Changes to a minibinder against Reinekea ChrR

The target is the anti-ECF sigma factor ChrR from Reinekea, possibly a single domain of it.

Target sequence: MFKRIAVHDLLDLEKTLKQRRWQELRPRVHVSYFYRENDDGMSAALLHYEADARVAAHEHIGYENIFILHGSQQDANGIYKKGSLLIHSKDTIHDVYSKDGCLALAIWQNPVQFI

Starting binder, a helical design of 73 residues: NQINEKQMDDKTYRIYRAVKLYPEIIAYYKRKIKKVNKSKLSKKTKRRERKSLRRKIKEYKRKLLKAQIELAQ

Co-folded model of the target and the binder:
Amino acid sequence: MFKRIAVHDLLDLEKTLKQRRWQELRPRVHVSYFYRENDDGMSAALLHYEADARVAAHEHIGYENIFILHGSQQDANGIYKKGSLLIHSKDTIHDVYSKDGCLALAIWQNPVQFI
Amino acid sequence: NQINEKQMDDKTYRIYRAVKLYPEIIAYYKRKIKKVNKSKLSKKTKRRERKSLRRKIKEYKRKLLKAQIELAQ
Repeated sequence: MFKRIAVHDLLDLEKTLKQRRWQELRPRVHVSYFYRENDDGMSAALLHYEADARVAAHEHIGYENIFILHGSQQDANGIYKKGSLLIHSKDTIHDVYSKDGCLALAIWQNPVQFI
Repeated sequence: NQINEKQMDDKTYRIYRAVKLYPEIIAYYKRKIKKVNKSKLSKKTKRRERKSLRRKIKEYKRKLLKAQIELAQ
């Protein structure tokens, strides 16, 4: 039987940080998965960037959809604030910097590959 | 060692990151060409993949030059 799971109040930063379980992905960057099919498959998660957090240059193997829930992040193409949807297609490469911190919803077709 | 990027305004940061990042991307694609050369792919497939990678290198070289000019202003 298929079970639907709803997650509420993601725009409430304090509640989300307090109630979710976080894993360190990189220094100052934590992830909280909603689901993860396997090491190579589709996944969805929250990403929390502390101030001055960086993610090194990586290639998108499949689509990466990023919706900014709080704060901002930037790359060589622009600055993306709360309410922005980023769609990164296959074979694109960027690095990420969050000066003041960021909470984002991330949906990955496949995990990224660091270059 | 590292330049303090958080002191840049947003526009300058984007140009600065492009100048630093695009050489890394070019080098990455050159490494991928070497991997293609060593692969067990057919001769036809290798040529197609190398052509695609060389096109990407050319694109990023052009983007890099543009960013360098903008940064020098």

The site is mostly strands, with adjoining loops. It offers nonpolar surface at Ile79, Ile93, Tyr97 and Ile115, a run of small and polar residues from Gln74 to Gly78, and charges at Arg54, Glu59, Asp95 and Lys99. The starting binder meets it mainly through helix 2.

All structures and outcomes here are computed predictions, not measurements. Each step is compared with the parent, the best design so far.

Step 1. Annotation for K6F+K32R: predicted to be strongly affinity-reducing. In the parent, Lys6 of helix 1 pairs with target Asp52 and makes a backbone hydrogen bond with target Lys99, while Lys32 of helix 2 pairs with target Glu59. The variant cannot be placed reliably, and neither change can be blamed separately. The parent stays.

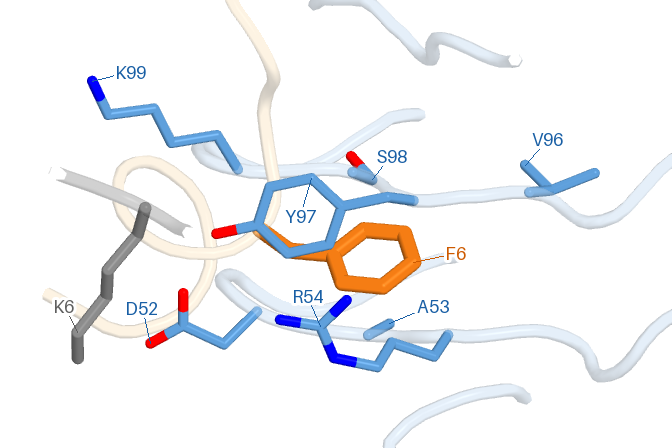
K6F laid onto the parent's pose near target Asp52, Arg54 and Lys99, with the old side chain gray, the new one orange and target residues blue. Dashes in these pictures mark polar contacts in a single prediction; the text counts only contacts that most of the models share.

Step 2. Variant T45E gives approximate parity in predicted affinity. Binder position 45, in helix 3, has no lasting contact with the target as either threonine or glutamate, which probably explains why the added charge is tolerated. The change is not kept.

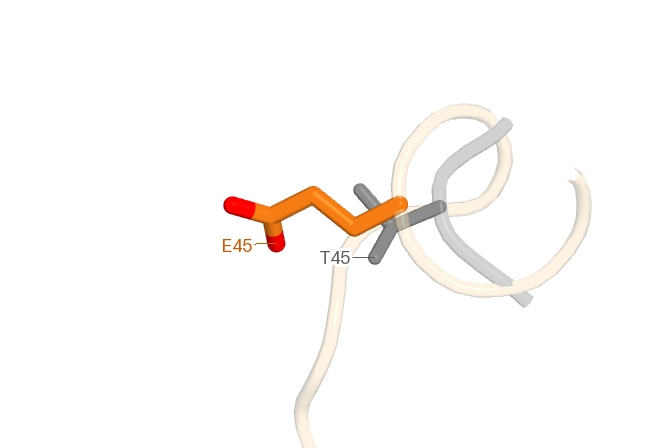
T45E, with no target residue near enough to draw.

Step 3. Annotation for the binder: Y28L is predicted to make it bind worse. Tyr28 in helix 2 hydrogen-bonds to target Glu59 and lies against that residue, Ile93 and Ile115. Leucine still touches the first two but loses the hydrogen bond and Ile115. Contacts also shift elsewhere, but the missing hydroxyl and shorter reach are the likely cost. The parent keeps Tyr28.

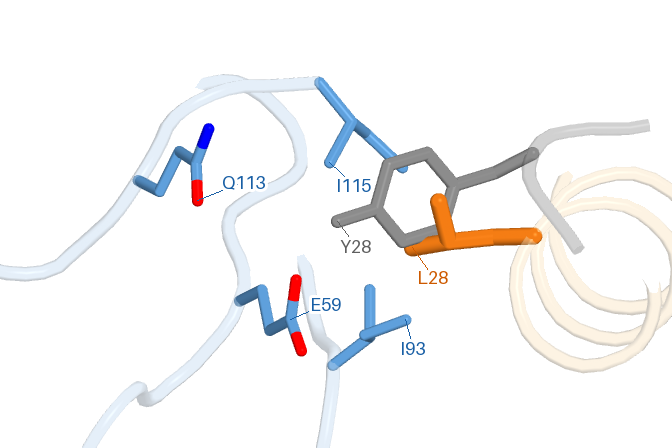
Y28L with target Glu59, Ile93, Gln113 and Ile115.

Step 4. Predicted consequence of L21D: greatly weakened binding. Binder Leu21, midway along helix 2, rests on target His94, whereas the variant finds no dependable binding mode. A carboxylate here plausibly gives up nonpolar contact and repels nearby target Asp95. The change is dropped.

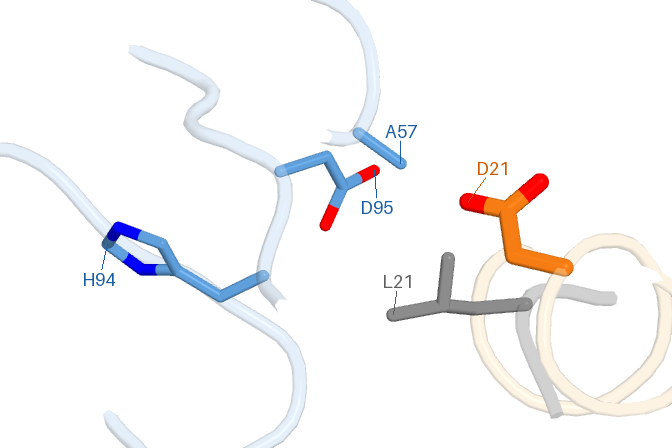
L21D with target Ala57, His94 and Asp95.

Step 5. For binding to the target, Y28G+R31M is predicted to be very harmful. Glycine removes the binder ring that spans target Glu59, Ile93 and Ile115, and may loosen helix 2. Binder Arg31 only grazes target Ile115 in the parent. No convincing complex results. Step 3 makes Y28G the likelier cause, though it is not isolated here. Neither change is kept.

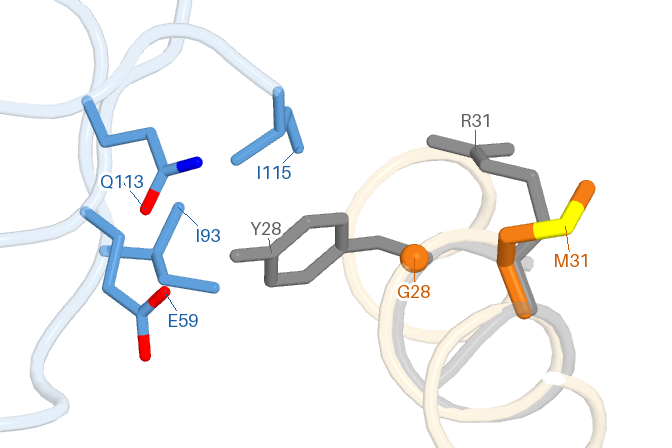
Y28G+R31M laid onto the parent's pose, with target Glu59, Ile93 and Ile115.

Step 6. Annotation for R14Y+I25W: strongly affinity-reducing in the prediction. In helix 2 of the parent, Arg14 lies along target Ala76, Asn77 and Gly78, and Ile25 sits against target Ile93. The variant's placement is uncertain. Either aromatic ring could fit poorly, and the pair does not show which. The parent stands.

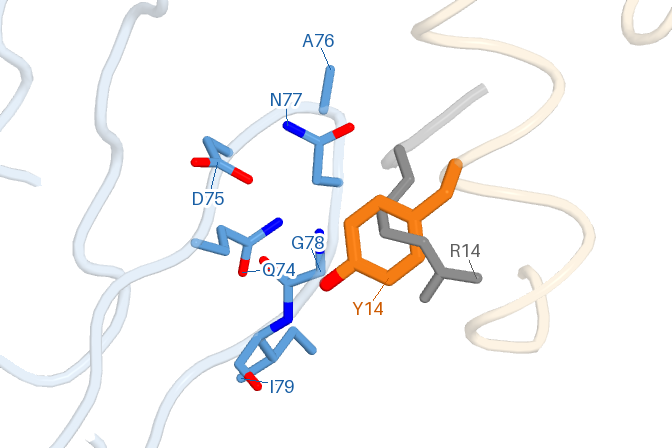
R14Y beside the target stretch from Gln74 to Ile79.

Step 7. Variant K32Y gives a large predicted affinity loss. Tyrosine cannot replace the salt bridge from binder Lys32 to target Glu59, and no trustworthy pose emerges. The ring's bulk may matter as much as the lost charge, but there are no new contacts to judge by. The parent keeps Lys32.

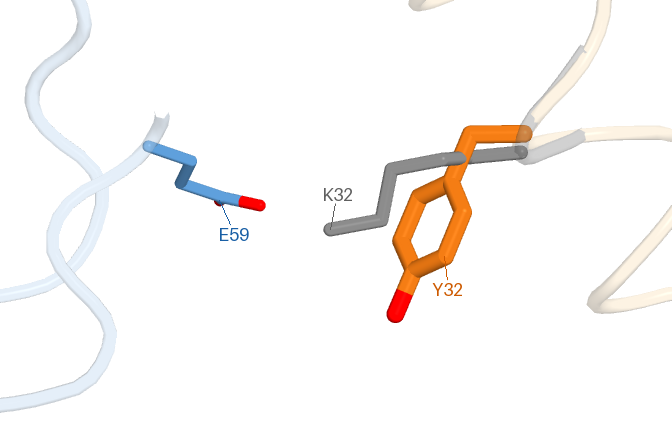
K32Y laid onto the parent's pose, with target Glu59.

Step 8. Annotation for the binder: K6M+Y60E is expected to make it bind better. Met6 gives up the lysine's contacts with target Asp52 and Lys99, and position 60 in helix 3 has no stable target contact before or after. Elsewhere, binder Tyr13 gains a hydrogen bond to target Arg54 and leaves Gln74, binder Arg14 trades target Asn77 for Asp75, and binder Leu21 leaves target His94. Helix 2 may be settling more favorably, even though its Arg17 now approaches the like-charged target Arg54. Local contacts do not explain the gain, and neither change can take sole credit. Both enter the parent.

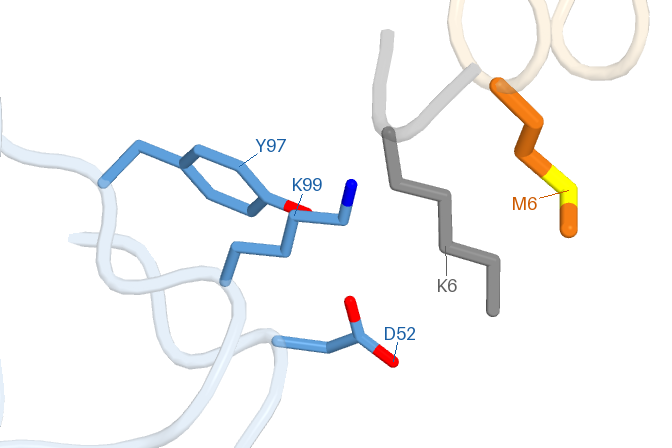
K6M with target Asp52, Tyr97 and Lys99.

Step 9. Modelled consequence of R14Y: much weaker binding. Binder Arg14 lies against target Asp75, Ala76 and Gly78, but tyrosine holds no steady contact. The binder shifts, losing the hydrogen bonds from its Tyr13 to target Arg54 and from its Arg31 to the backbone of target Ile115. A flexible, positive side chain seems to suit this stretch better than a rigid ring. The parent is unchanged.

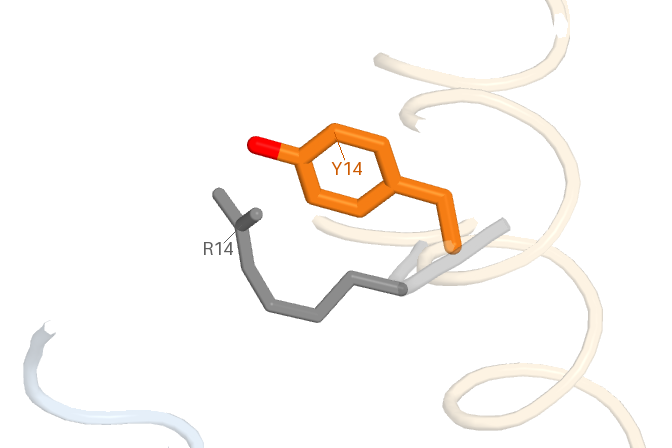
R14Y with the old binder laid onto the new pose and no target residue near enough to draw.

Step 10. For predicted binding, D10E+R14E is very harmful. In the parent, Asp10 of helix 2 touches target Ile79, and Arg14 lies by target Asp75. The variant has no reliable placement. Reversing a charge beside that aspartate is a plausible cause, although the longer acid at binder position 10 may contribute. Both changes are dropped.

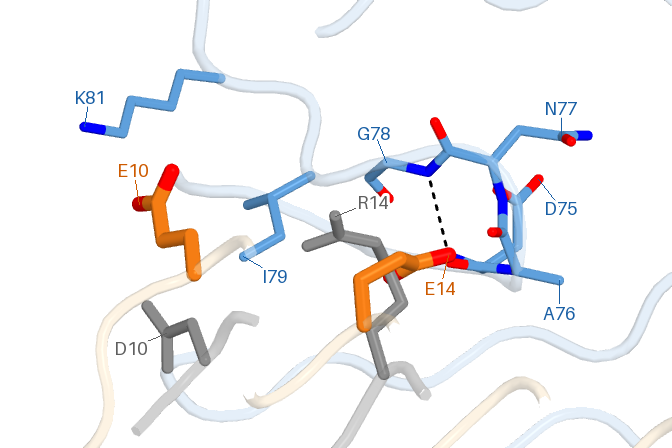
D10E+R14E with target Asp75, Ala76, Gly78, Ile79 and Lys81.

Step 11. Annotation for E5Q+D10V: computed to be strongly affinity-reducing. Binder Glu5, in helix 1, now only brushes target Arg54, while binder Asp10 meets target Ile79. Valine might seem a good partner for isoleucine, yet no well-defined complex forms. Losing two acids near the target's basic residues may be responsible, but their effects cannot be separated. The parent stays.

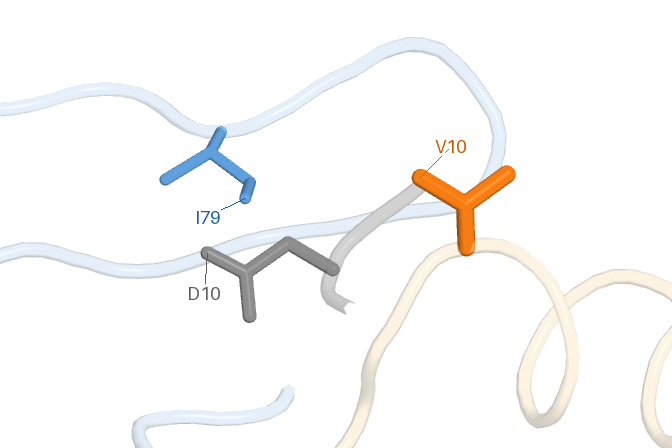
D10V with target Ile79.

Step 12. Variant E24T gives a predicted affinity gain. Glu24 in helix 2 hardly reaches target Ala57 and Ile115, whereas threonine settles against Ile115. Binder Arg14 gains a hydrogen bond to the backbone of target Ala76, and binder Lys56 loses a salt bridge to target Asp91. Removing an acid beside a nonpolar patch may help as much as the new packing. E24T joins the parent.

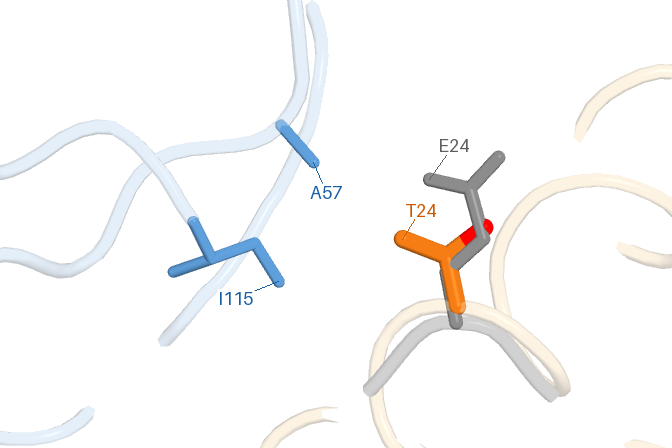
E24T with target Ala57 and Ile115.

Step 13. Annotation for the binder: K11E is predicted to make it bind better. Lys11 in helix 2 has no persistent target contact, and glutamate only skims target Ile79, so the benefit is probably indirect. Binder Arg14 now touches target Gln74, and binder Arg17 hydrogen-bonds to it. The salt bridge from binder Lys32 to target Glu59 disappears, suggesting that its loss alone does not explain step 7. K11E is carried forward.

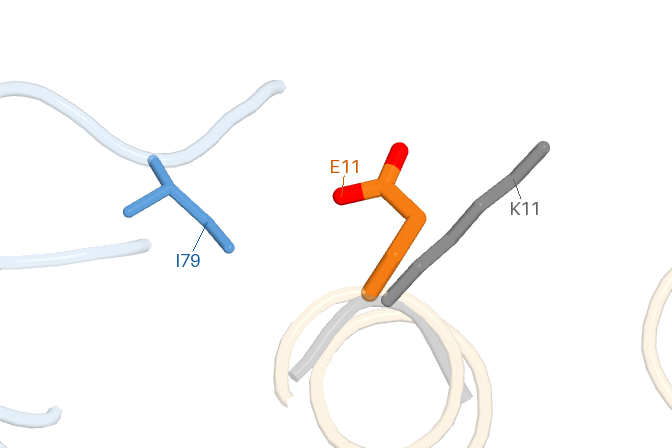
K11E with target Ile79.

Step 14. Predicted consequence of T24R: roughly preserved binding. Arginine replaces the threonine's packing against target Ile115 with glancing contact there and at Ala57. Binder Lys56 regains its salt bridge to target Asp91, while binder Arg31 loses its hydrogen bond to target Ile115. These may offset each other, or position 24 may mainly benefit from not being acidic. The parent keeps Thr24.

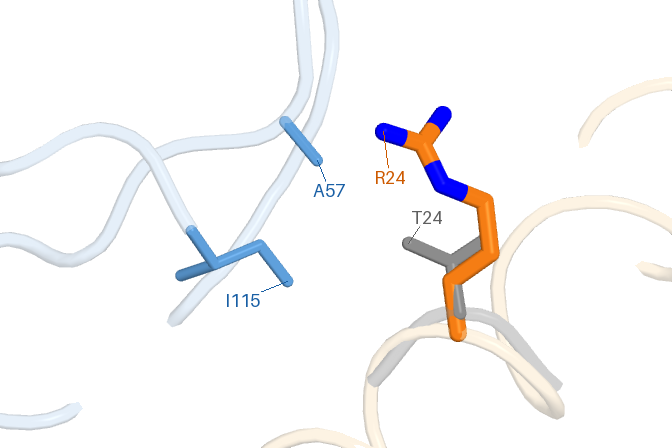
T24R with target Ala57 and Ile115.

Step 15. For binding to the target, R17P is expected to be very harmful. Binder Arg17 forms a salt bridge with target Asp95, hydrogen-bonds to Gln74 and rests on Tyr97, despite the nearby positive charge of target Arg54. Proline cannot supply those polar bonds and probably distorts helix 2. The variant has no credible pose and is dropped.

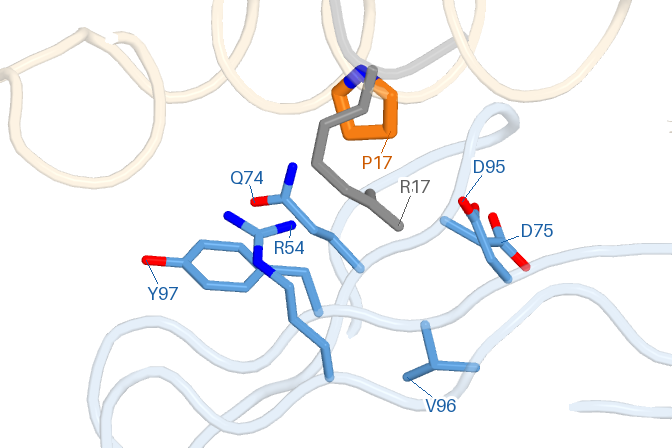
R17P with target Arg54, Gln74, Asp95 and Tyr97.

Step 16. Annotation for L21D on the current parent: predicted to be strongly affinity-reducing. Binder Leu21 now lies against target Asp95, and aspartate puts two negative charges side by side, supporting the repulsion suspected in step 4. Binder Tyr22 gains hydrogen bonds to target Ala76 and Asn77, but binder Arg17 and Arg31 lose theirs to target Gln74 and Ile115. The parent keeps Leu21.

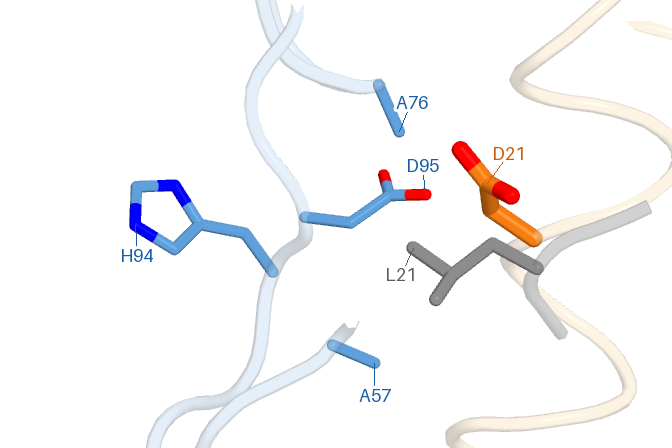
L21D with target Ala57, Ala76, His94 and Asp95.

The best design is the one from step 13, carrying K6M+K11E+E24T+Y60E. It is predicted to bind far better than the start, and its interface is modelled with confidence.

Final sequence: NQINEMQMDDETYRIYRAVKLYPTIIAYYKRKIKKVNKSKLSKKTKRRERKSLRRKIKEEKRKLLKAQIELAQ

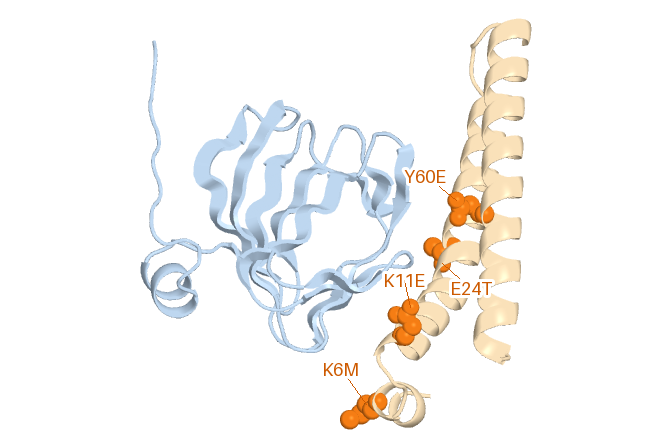
The final complex, with the target pale blue, the binder pale orange and side chains that differ from the start as orange spheres.

The predictions favor a binder that lays one unbroken helix across this site. Its best-supported anchors are an arginine at 14 along target Gln74 to Gly78, an arginine at 17 reaching target Gln74, Asp95 and Tyr97, a nonpolar leucine at 21 against target Asp95, and a tyrosine at 28 that bonds to target Glu59 while covering Ile93 and Ile115.

Other binder residues complete the modelled interface, though none is changed alone. Asp10 pairs with target Lys99, Tyr13 engages target Arg54 and Tyr97, Ala18 meets target Ala76, Ile25 and Tyr29 cover target Ile93, and Arg31 bonds to the backbone of target Ile115. At the binder's margins, the predictions prefer glutamate to lysine at 11, and threonine or arginine to glutamate at 24. They disfavor tyrosine at 14 or 32, proline at 17, aspartate at 21 and loss of the tyrosine at 28.